# Mutating a nanobody against a Nocardia terpenica protein

The target is a nuclear transport factor 2 family protein from Nocardia terpenica, possibly a single domain of it: MNTPLESPFTATLDIKDLLEDYFDVLYFHDLTLFDHVFHPAAVVYTVQDGVVAMRSADEYRQVLQSRRSPSSVRADRDDVILSIELLSPESATARTRVCLFGVFVEEYLTVLLTGGRWTVMTKLYHPCRGVYDPKFAATG

The starting nanobody is: QVQLVESGGGLVQVGGSLRLSCVVSGSSFNMGFIGWYRQAPGKRREMVADIYPDGFTDYAGSVKGRFTISRDNAKKTSYLQMNNVKPEDTGVYYCRLDLFIDYWGQGTQVTVSS

The predicted pose of the binder on its target:
Amino acid sequence: MNTPLESPFTATLDIKDLLEDYFDVLYFHDLTLFDHVFHPAAVVYTVQDGVVAMRSADEYRQVLQSRRSPSSVRADRDDVILSIELLSPESATARTRVCLFGVFVEEYLTVLLTGGRWTVMTKLYHPCRGVYDPKFAATG
Amino acid sequence: QVQLVESGGGLVQVGGSLRLSCVVSGSSFNMGFIGWYRQAPGKRREMVADIYPDGFTDYAGSVKGRFTISRDNAKKTSYLQMNNVKPEDTGVYYCRLDLFIDYWGQGTQVTVSS
């Protein structure tokens, strides 16, 4: 049975729901939810000290498993969806910002719809020192 | 190039105290998790203490209540205060900066004598 093509409005709402689950993965380190949010082929990457660094979804899952979650210490949450931009009915990008242990992290995510489910396929992130304010450059 | 330099190791009497330092040269210190690990001869390297970017700490059960990890983000330095040391605390102590790419120091020897 073919799933009806989602409208841009419905797709945006479904992606928003995915991103809320994504934020919960980061806050709780909920590994069962991780498996629903991240595609098995997903990659996480950044530039660290001039070098491209990458983790597979499985490697990133292991990082979350090995560390205490923000929830375990009742850390404050500051999760923000900055934008969602559809590329097609089945693909989009999202910009987000989170605060993890006092470090703001800006993120570009790509998300894909396969088998009736939106998942995160790539995560590019950049940690910012201190509170990020677009009017003023943040320094650590 | 990121470098981690441990210092403060040496000989200490059972029940005594020692303070280890790890100075990090690089731009990523404030965003990283800092860990102290130790390795006794013939044993695996084990976690001793971790400190998160916002100051949250976690300890191995064997050192809880005796060791204190701290960090000074302005000086890009982590400290491991070792109090009431025991013979089993003997080993090489390593500092780890846990980022996307992990960095390790060269280690500093701690020897606890009776």
């Amino acid at each position: 049975m073919n799933t009806p093509l989602e409208s841009p409005f419905t797709a945006t709402l479904d992606i928003k729901d995915l991103l809320e689950d994504y934020f919960d993965v980061l806050y709780f380190h909920d590994l069962t939810l991780f498996d629903h949010v991240f595609h098995p082929a997903a990659v996480v990457y950044t530039v660290q000290d001039g070098v491209v660094a990458m983790r597979s979804a499985d490697e990133y899952r292991q990082v979350l498993q090995s560390r205490r979650s923000p929830s375990s210490v009742r850390a404050d949450r500051d999760d923000v969806i900055l934008s969602i931009e559809l590329l097609s009915p089945e693909s989009a990008t999202a910009r987000t910002r989170v605060c993890l242990f006092g470090v703001f992290v800006e993120e570009y995510l790509t998300v894909l719809l396969t088998g009736g489910r939106w998942t995160v396929m790539t995560k590019l992130y950049h940690p910012c020192r201190g509170v990020y304010d677009p009017k003023f450059a943040a320094t650590g | 190039q990121v470098q981690l330099v441990e210092s403060g190791g040496g000989l200490v009497q059972v029940g005594g105290s020692l303070r280890l330092s790890c100075v990090v040269s690089g731009s990523s210190f404030n965003m990283g998790f800092i860990g102290w690990y130790r390795q006794a001869p013939g044993k695996r390297r084990e976690m001793v203490a971790d400190i998160y970017p916002d100051g949250f700490t976690d300890y191995a059960g064997s050192v809880k209540g005796r060791f204190t990890i701290s960090r000074d983000n302005a000086k890009k330095t982590s400290y491991l205060q070792m109090n009431n040391v025991k013979p089993e605390d003997t080993g090489v102590y390593y500092c780890r900066l846990d980022l996307f790419i992990d960095y390790w120091g060269q280690g500093t020897q701690v020897t606890v004598s009776s």

The site spans target strands (V44–Q48, A53–R55, V103, Y125–P127), loops (D49, R67, R68, F101) and helical V73. Numbering is sequential along each chain, not an antibody scheme. Every structure and binding effect described here is computed rather than measured.

## M31F + L99W

What do aromatic rings do at CDR1 position 31 and CDR3 position 99? Together they are predicted to improve binding. F31 keeps methionine's contact with target P127 and trades R129 for V103. Where leucine packed only against target Q48, W99 also reaches Y125 and P127, and its backbone hydrogen-bonds to R67. The broader packing probably helps, and this variant becomes the running best.

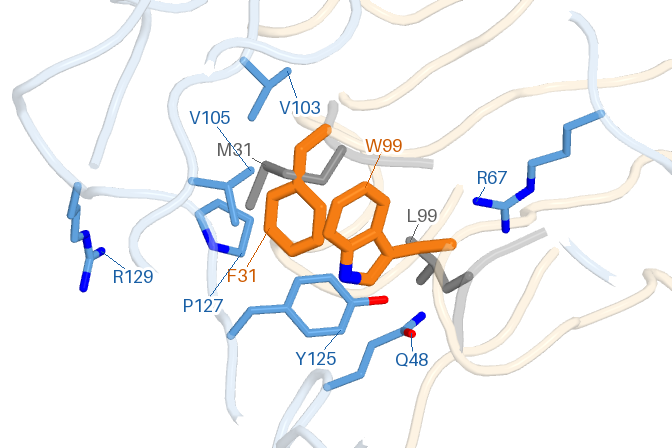
L99W and M31F near target Q48, V103, Y125 and P127, with old side chains gray, new ones orange and target residues blue. Each close-up shows one of several predicted models, with close polar atoms joined by dashes; the text counts only contacts that most of the models share.

## Y52A + W99F

What follows from shrinking CDR2's Y52 and CDR3's W99? Predicted affinity is about the same, so the running best stands. F99 retains tryptophan's contacts. A52 still touches target F101 but gives up tyrosine's hydrogen bond and packing with R68, which gains a possibly compensating salt bridge to binder D50.

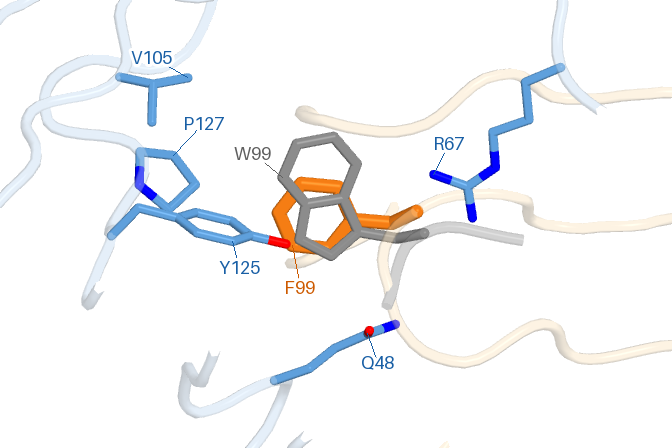
W99F beside target Q48, R67, Y125 and P127.

## D54N + D58W

How does CDR2 fare with two fewer negative charges? Predicted affinity rises, and both mutations are carried forward. N54 preserves the packing and backbone hydrogen bond with target F101. W58 packs against target R68 in place of aspartate's salt bridge, while binder D50 forms one instead. Arginine may benefit from having both a ring and an acid nearby.

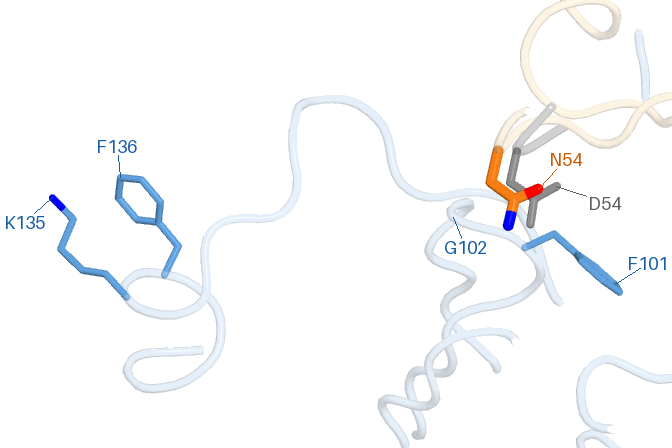
D54N beside target F101, G102 and F136.

## P53F + F100A

Suppose CDR2 gains a ring and CDR3 loses one? Predicted affinity falls sharply, and the pose shifts. F53 touches target V103, as proline did. A100 keeps its backbone hydrogen bonds but loses phenylalanine's packing against target V44, Y45, T46, A53, M54, R55 and Y125. Vacating that surface is the likelier cause.

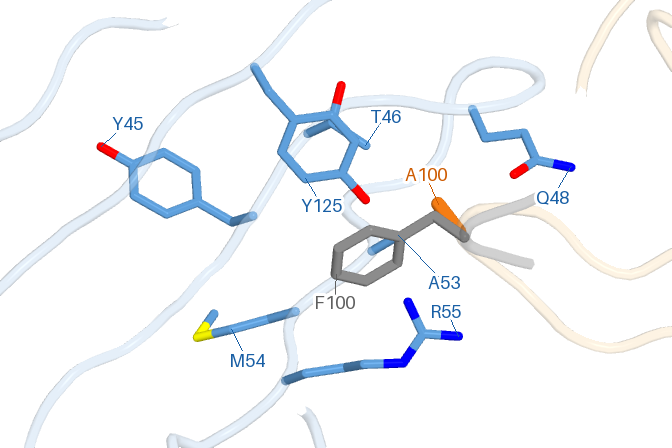
F100A among target T46, A53, R55 and Y125.

## D50K + Y103H

What about reversing a CDR2 charge while putting histidine in CDR3? The pair is predicted to destabilize the complex greatly, and the binder repositions. K50 forfeits the salt bridge to target R68 and finds no lasting partner, plausibly because the two positive charges repel. H103 only grazes target Q48, losing tyrosine's hydrogen bond to D49.

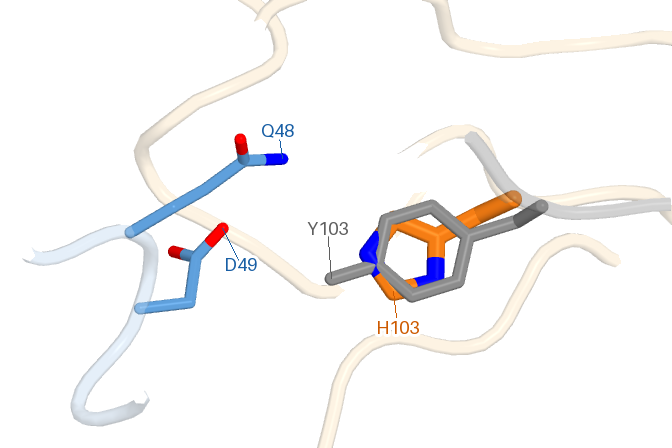
Y103H near target Q48 and D49.

## F33Y + Y52W

How do larger aromatics fare in CDR1 and CDR2? The modelled interface deteriorates. Y33 packs against target R67 and F101 just as phenylalanine did. W52 adds target V73 but drops the hydrogen bond to R68, and binder N54 loses its backbone bond to F101. The bulkier rings may crowd this region.

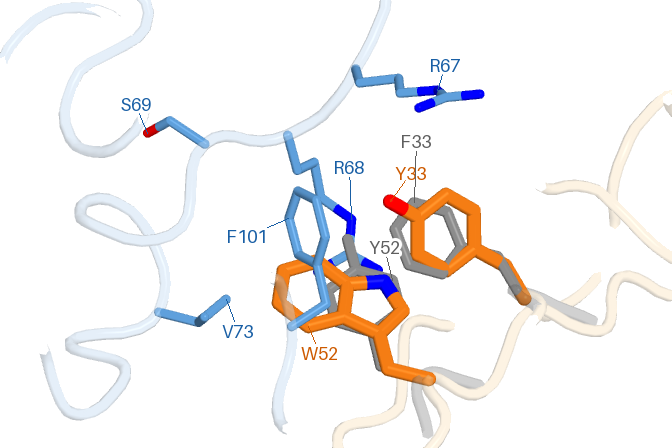
Y52W and F33Y near target R67, R68, V73 and F101.

## G26V + Y52L

And branched hydrophobic residues at CDR1 position 26 and CDR2 position 52? Predicted affinity is lower. V26 packs against target D49, which glycine hardly reached, while framework V2 loses that contact. L52 adds target V73 but cannot make tyrosine's hydrogen bond to R68. Nonpolar groups may be poor company for these charged residues.

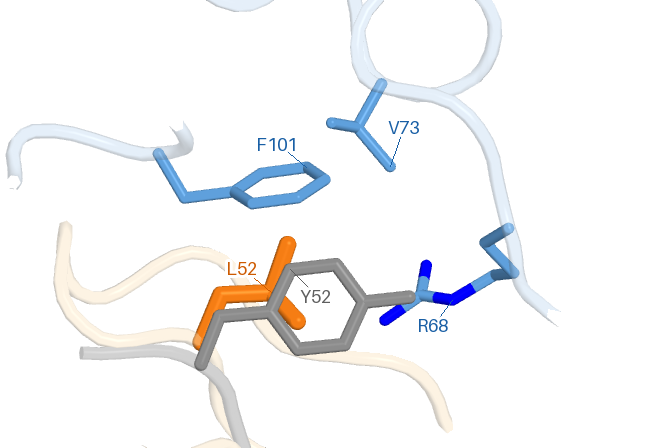
Y52L beside target R68, V73 and F101.

## G26E + F100I

What happens with an acid in CDR1 and isoleucine in CDR3? The combination is predicted to impair binding severely. Unlike glycine, E26 brings a negative charge up against target D49. I100 keeps the backbone bonds and some packing but no longer reaches target V44, Y45 or M54. Repulsion and poorer filling could both contribute.

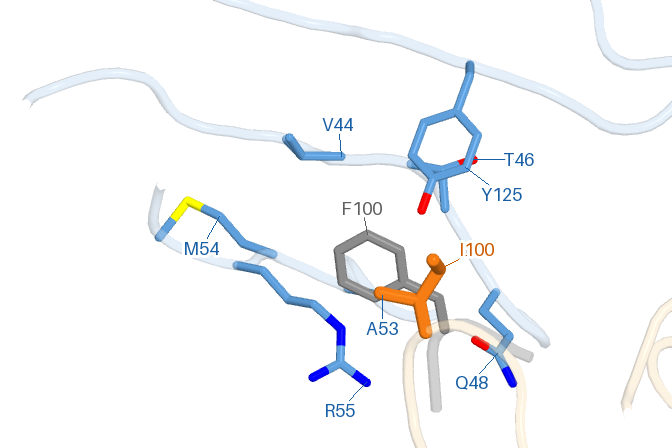
F100I among target V44, T46, M54, R55 and Y125.

## G26S + Y52A

Now consider serine in CDR1 with alanine in CDR2: which way does the prediction move? Predicted affinity is higher, making this the running best. S26 hydrogen-bonds to target D49, although binder S28 stops doing so. A52 again surrenders target R68, but binder D50 now packs against it, and binder F56 and W58 reach target F101. Removing tyrosine may let its neighbors close in, though neither mutation is tested alone.

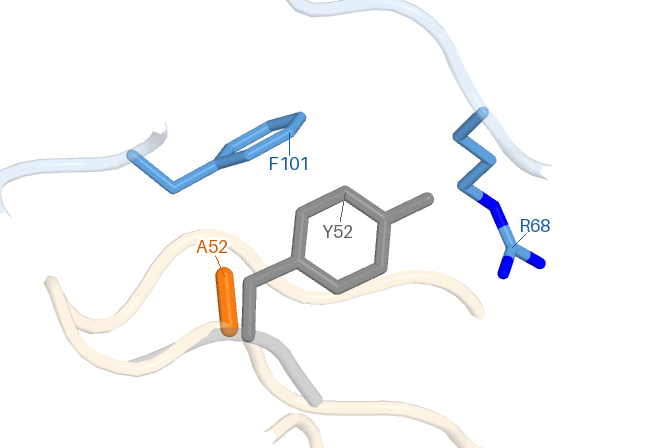
Y52A beside target R68 and F101.

## S26H + F33I

How does CDR1 respond when a ring is added at 26 and removed at 33? The modelled interface deteriorates markedly. H26 keeps serine's hydrogen bond to target D49 and adds packing, but I33 loses phenylalanine's contact with target F101. Binder S28 also lets go of target Q48. The missing aromatic pairing is a plausible cause.

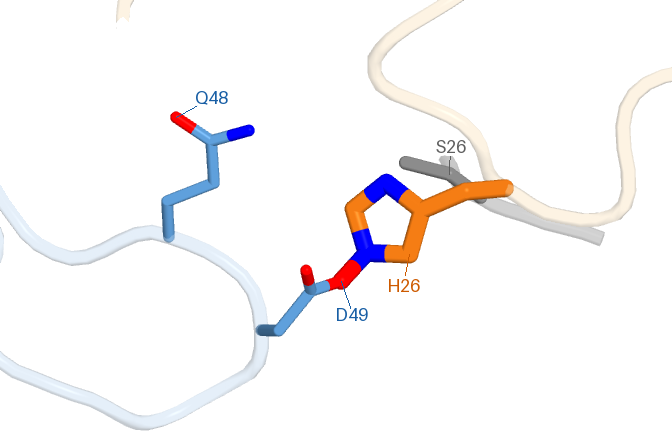
S26H near target Q48 and D49.

## F31P + Y103L

What if proline enters CDR1 and leucine enters CDR3? Predicted affinity falls a long way. P31 loses the packing on target V103 and P127, and its rigid backbone may reshape the loop. L103 lacks the hydroxyl that bonded to target D49. Neither new residue holds a persistent contact.

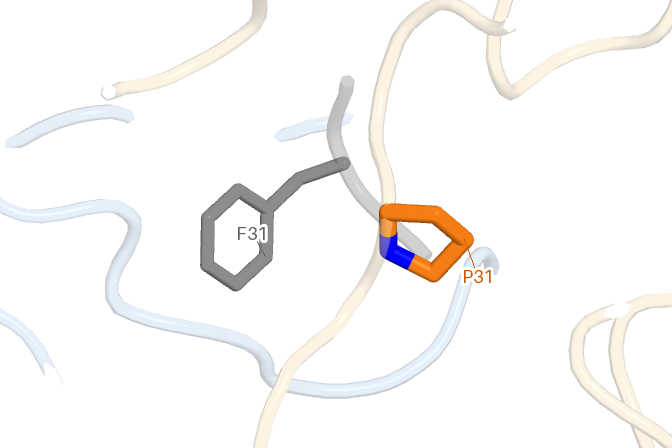
F31P with the old binder laid onto the new pose, where no target residue is close enough to draw.

## F56V + D98P

What comes of valine in CDR2 alongside proline in CDR3? They are predicted to destabilize the complex substantially. V56 keeps target V73 but exchanges F101 for F136. P98 cannot form aspartate's salt bridge to target R67. Nearby binder residues W99 and I101 also lose some packing, suggesting that proline disturbs CDR3.

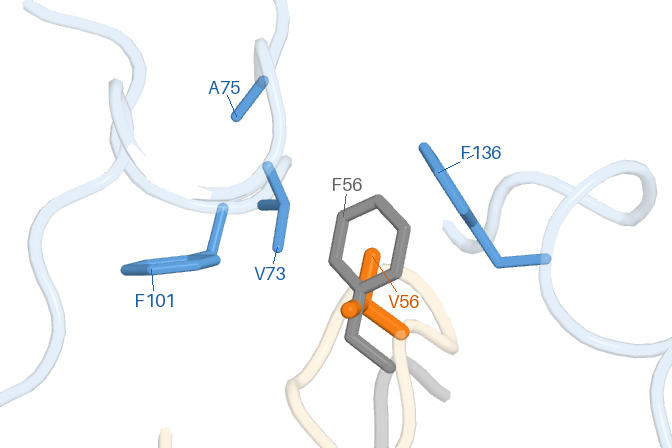
F56V among target V73, F101 and F136.

## F31Y + W58E

What is the effect of a hydroxyl on CDR1's F31 plus glutamate at CDR2 position 58? The pair is predicted to impair binding. Y31 retains target V103 and P127. E58 forms a salt bridge with target R68 but abandons tryptophan's packing on R68, V73 and F101. The charge pair seems not to replace that broad contact.

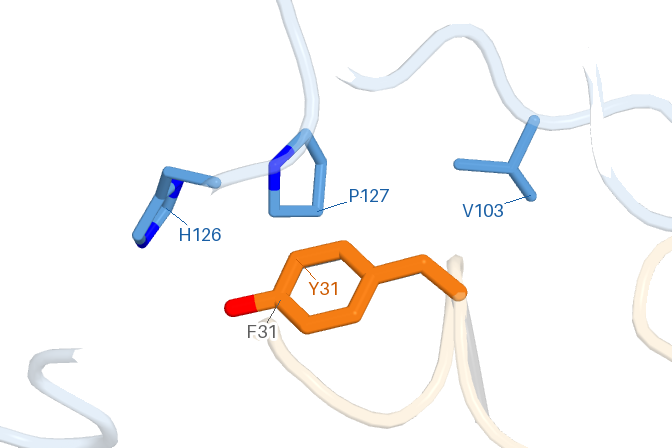
F31Y beside target V103, H126 and P127.

## F56M + Y103S

How do methionine in CDR2 and serine in CDR3 compare with the rings they replace? Predicted affinity is lower. M56 holds target V73 but, like valine, loses F101. S103 has a hydroxyl, yet appears too short to make tyrosine's bond to target D49. Either loss could matter.

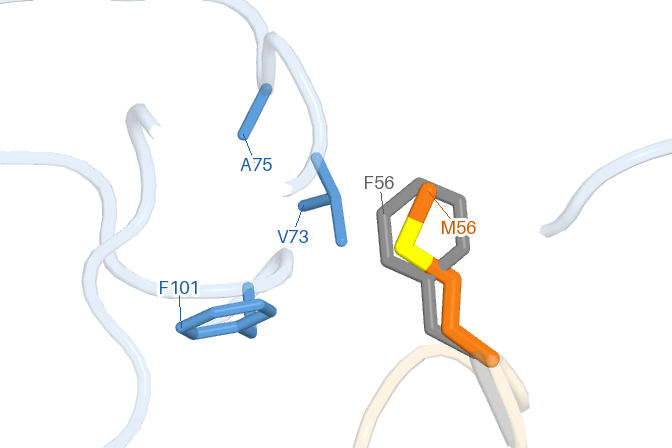
F56M near target V73, A75 and F101.

## N30Q + Y103L

What happens when leucine at CDR3 position 103 is paired with a longer amide in CDR1? Predicted affinity is essentially unchanged, and the running best stays. Q30, like asparagine, only brushes the target. L103 loses the bond to target D49, while binder N54 gains contacts with target D133 and F136. That bond therefore looks dispensable, pointing to F31P as the main problem in F31P + Y103L.

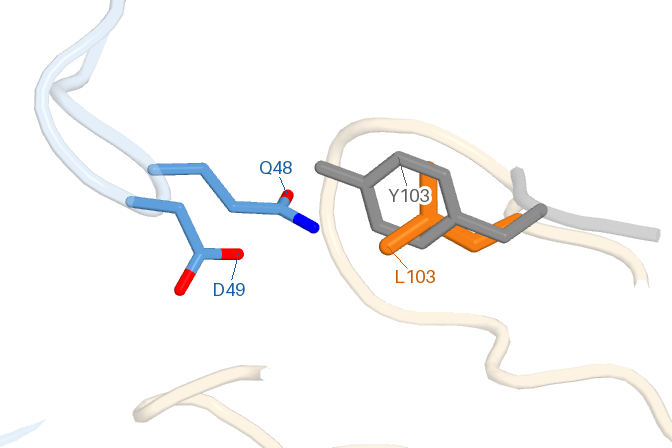
Y103L near target Q48 and D49.

## F31N + Y103K

What about an amide at CDR1 position 31 and a positive charge at CDR3 position 103? Predicted affinity is much lower. N31 touches target P127 but loses V103, a nonpolar partner probably better served by a ring. K103 gives up tyrosine's bond to target D49 and, despite its opposite charge, forms no stable contact.

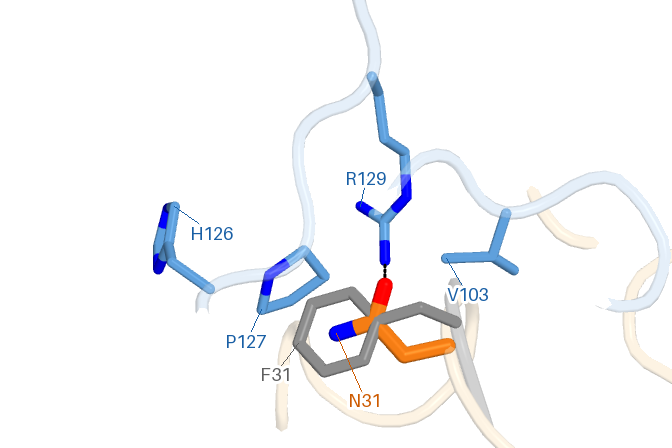
F31N near target V103, P127 and R129.

## S26D + F100H

How do aspartate in CDR1 and a polar ring in CDR3 fare? The modelled interface deteriorates. D26 replaces serine's hydrogen bond with a like charge beside target D49. H100 gains hydrogen bonds to target R55 and Y125 but loses packing on V44, Y45 and M54. The new bonds apparently do not offset the repulsion and reduced coverage.

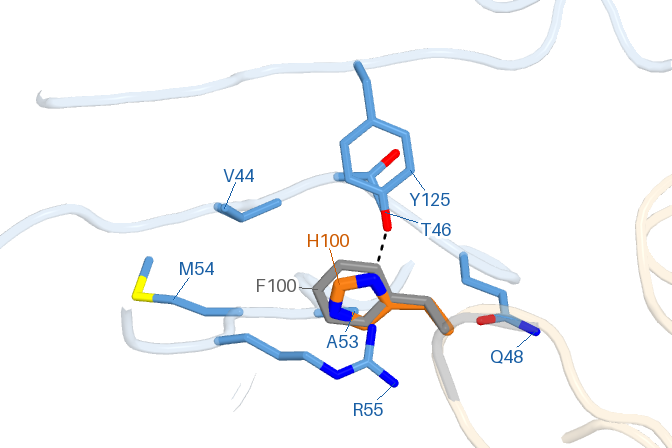
F100H among target V44, T46, R55 and Y125.

## The best design and what the target wants

The best design carries G26S + M31F + Y52A + D54N + D58W + L99W. Its predicted affinity is far higher than the start's, and its interface is modelled with confidence.

Its sequence is: QVQLVESGGGLVQVGGSLRLSCVVSSSSFNFGFIGWYRQAPGKRREMVADIAPNGFTWYAGSVKGRFTISRDNAKKTSYLQMNNVKPEDTGVYYCRLDWFIDYWGQGTQVTVSS

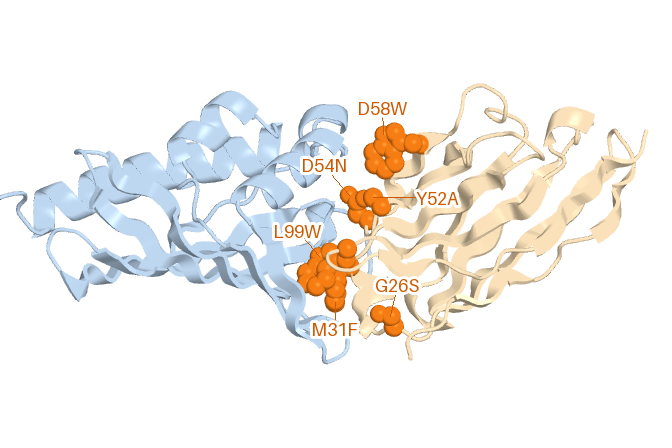
The final complex, with the target pale blue, the binder pale orange and side chains that differ from the start as orange spheres.

Because mutations come in pairs, lessons about single positions are inferences. The predictions favor an aromatic center: binder F100 spread across the target strands, a ring at 99 against target Y125 and P127, and F31 against target V103 and P127. Around target F101, they favor binder F33, F56 and W58, with a small alanine at 52 and N54 preserving the backbone hydrogen bond.

At the charged residues, the predictions favor binder D50 opposite target R68, binder D98 opposite target R67, and a small neutral hydrogen-bond donor, S26, beside target D49. Binder positions 30 and 103 look more tolerant.

They disfavor acids at binder position 26, lysine at 50, proline at 31 or 98, and smaller or more polar replacements for F31 and F100.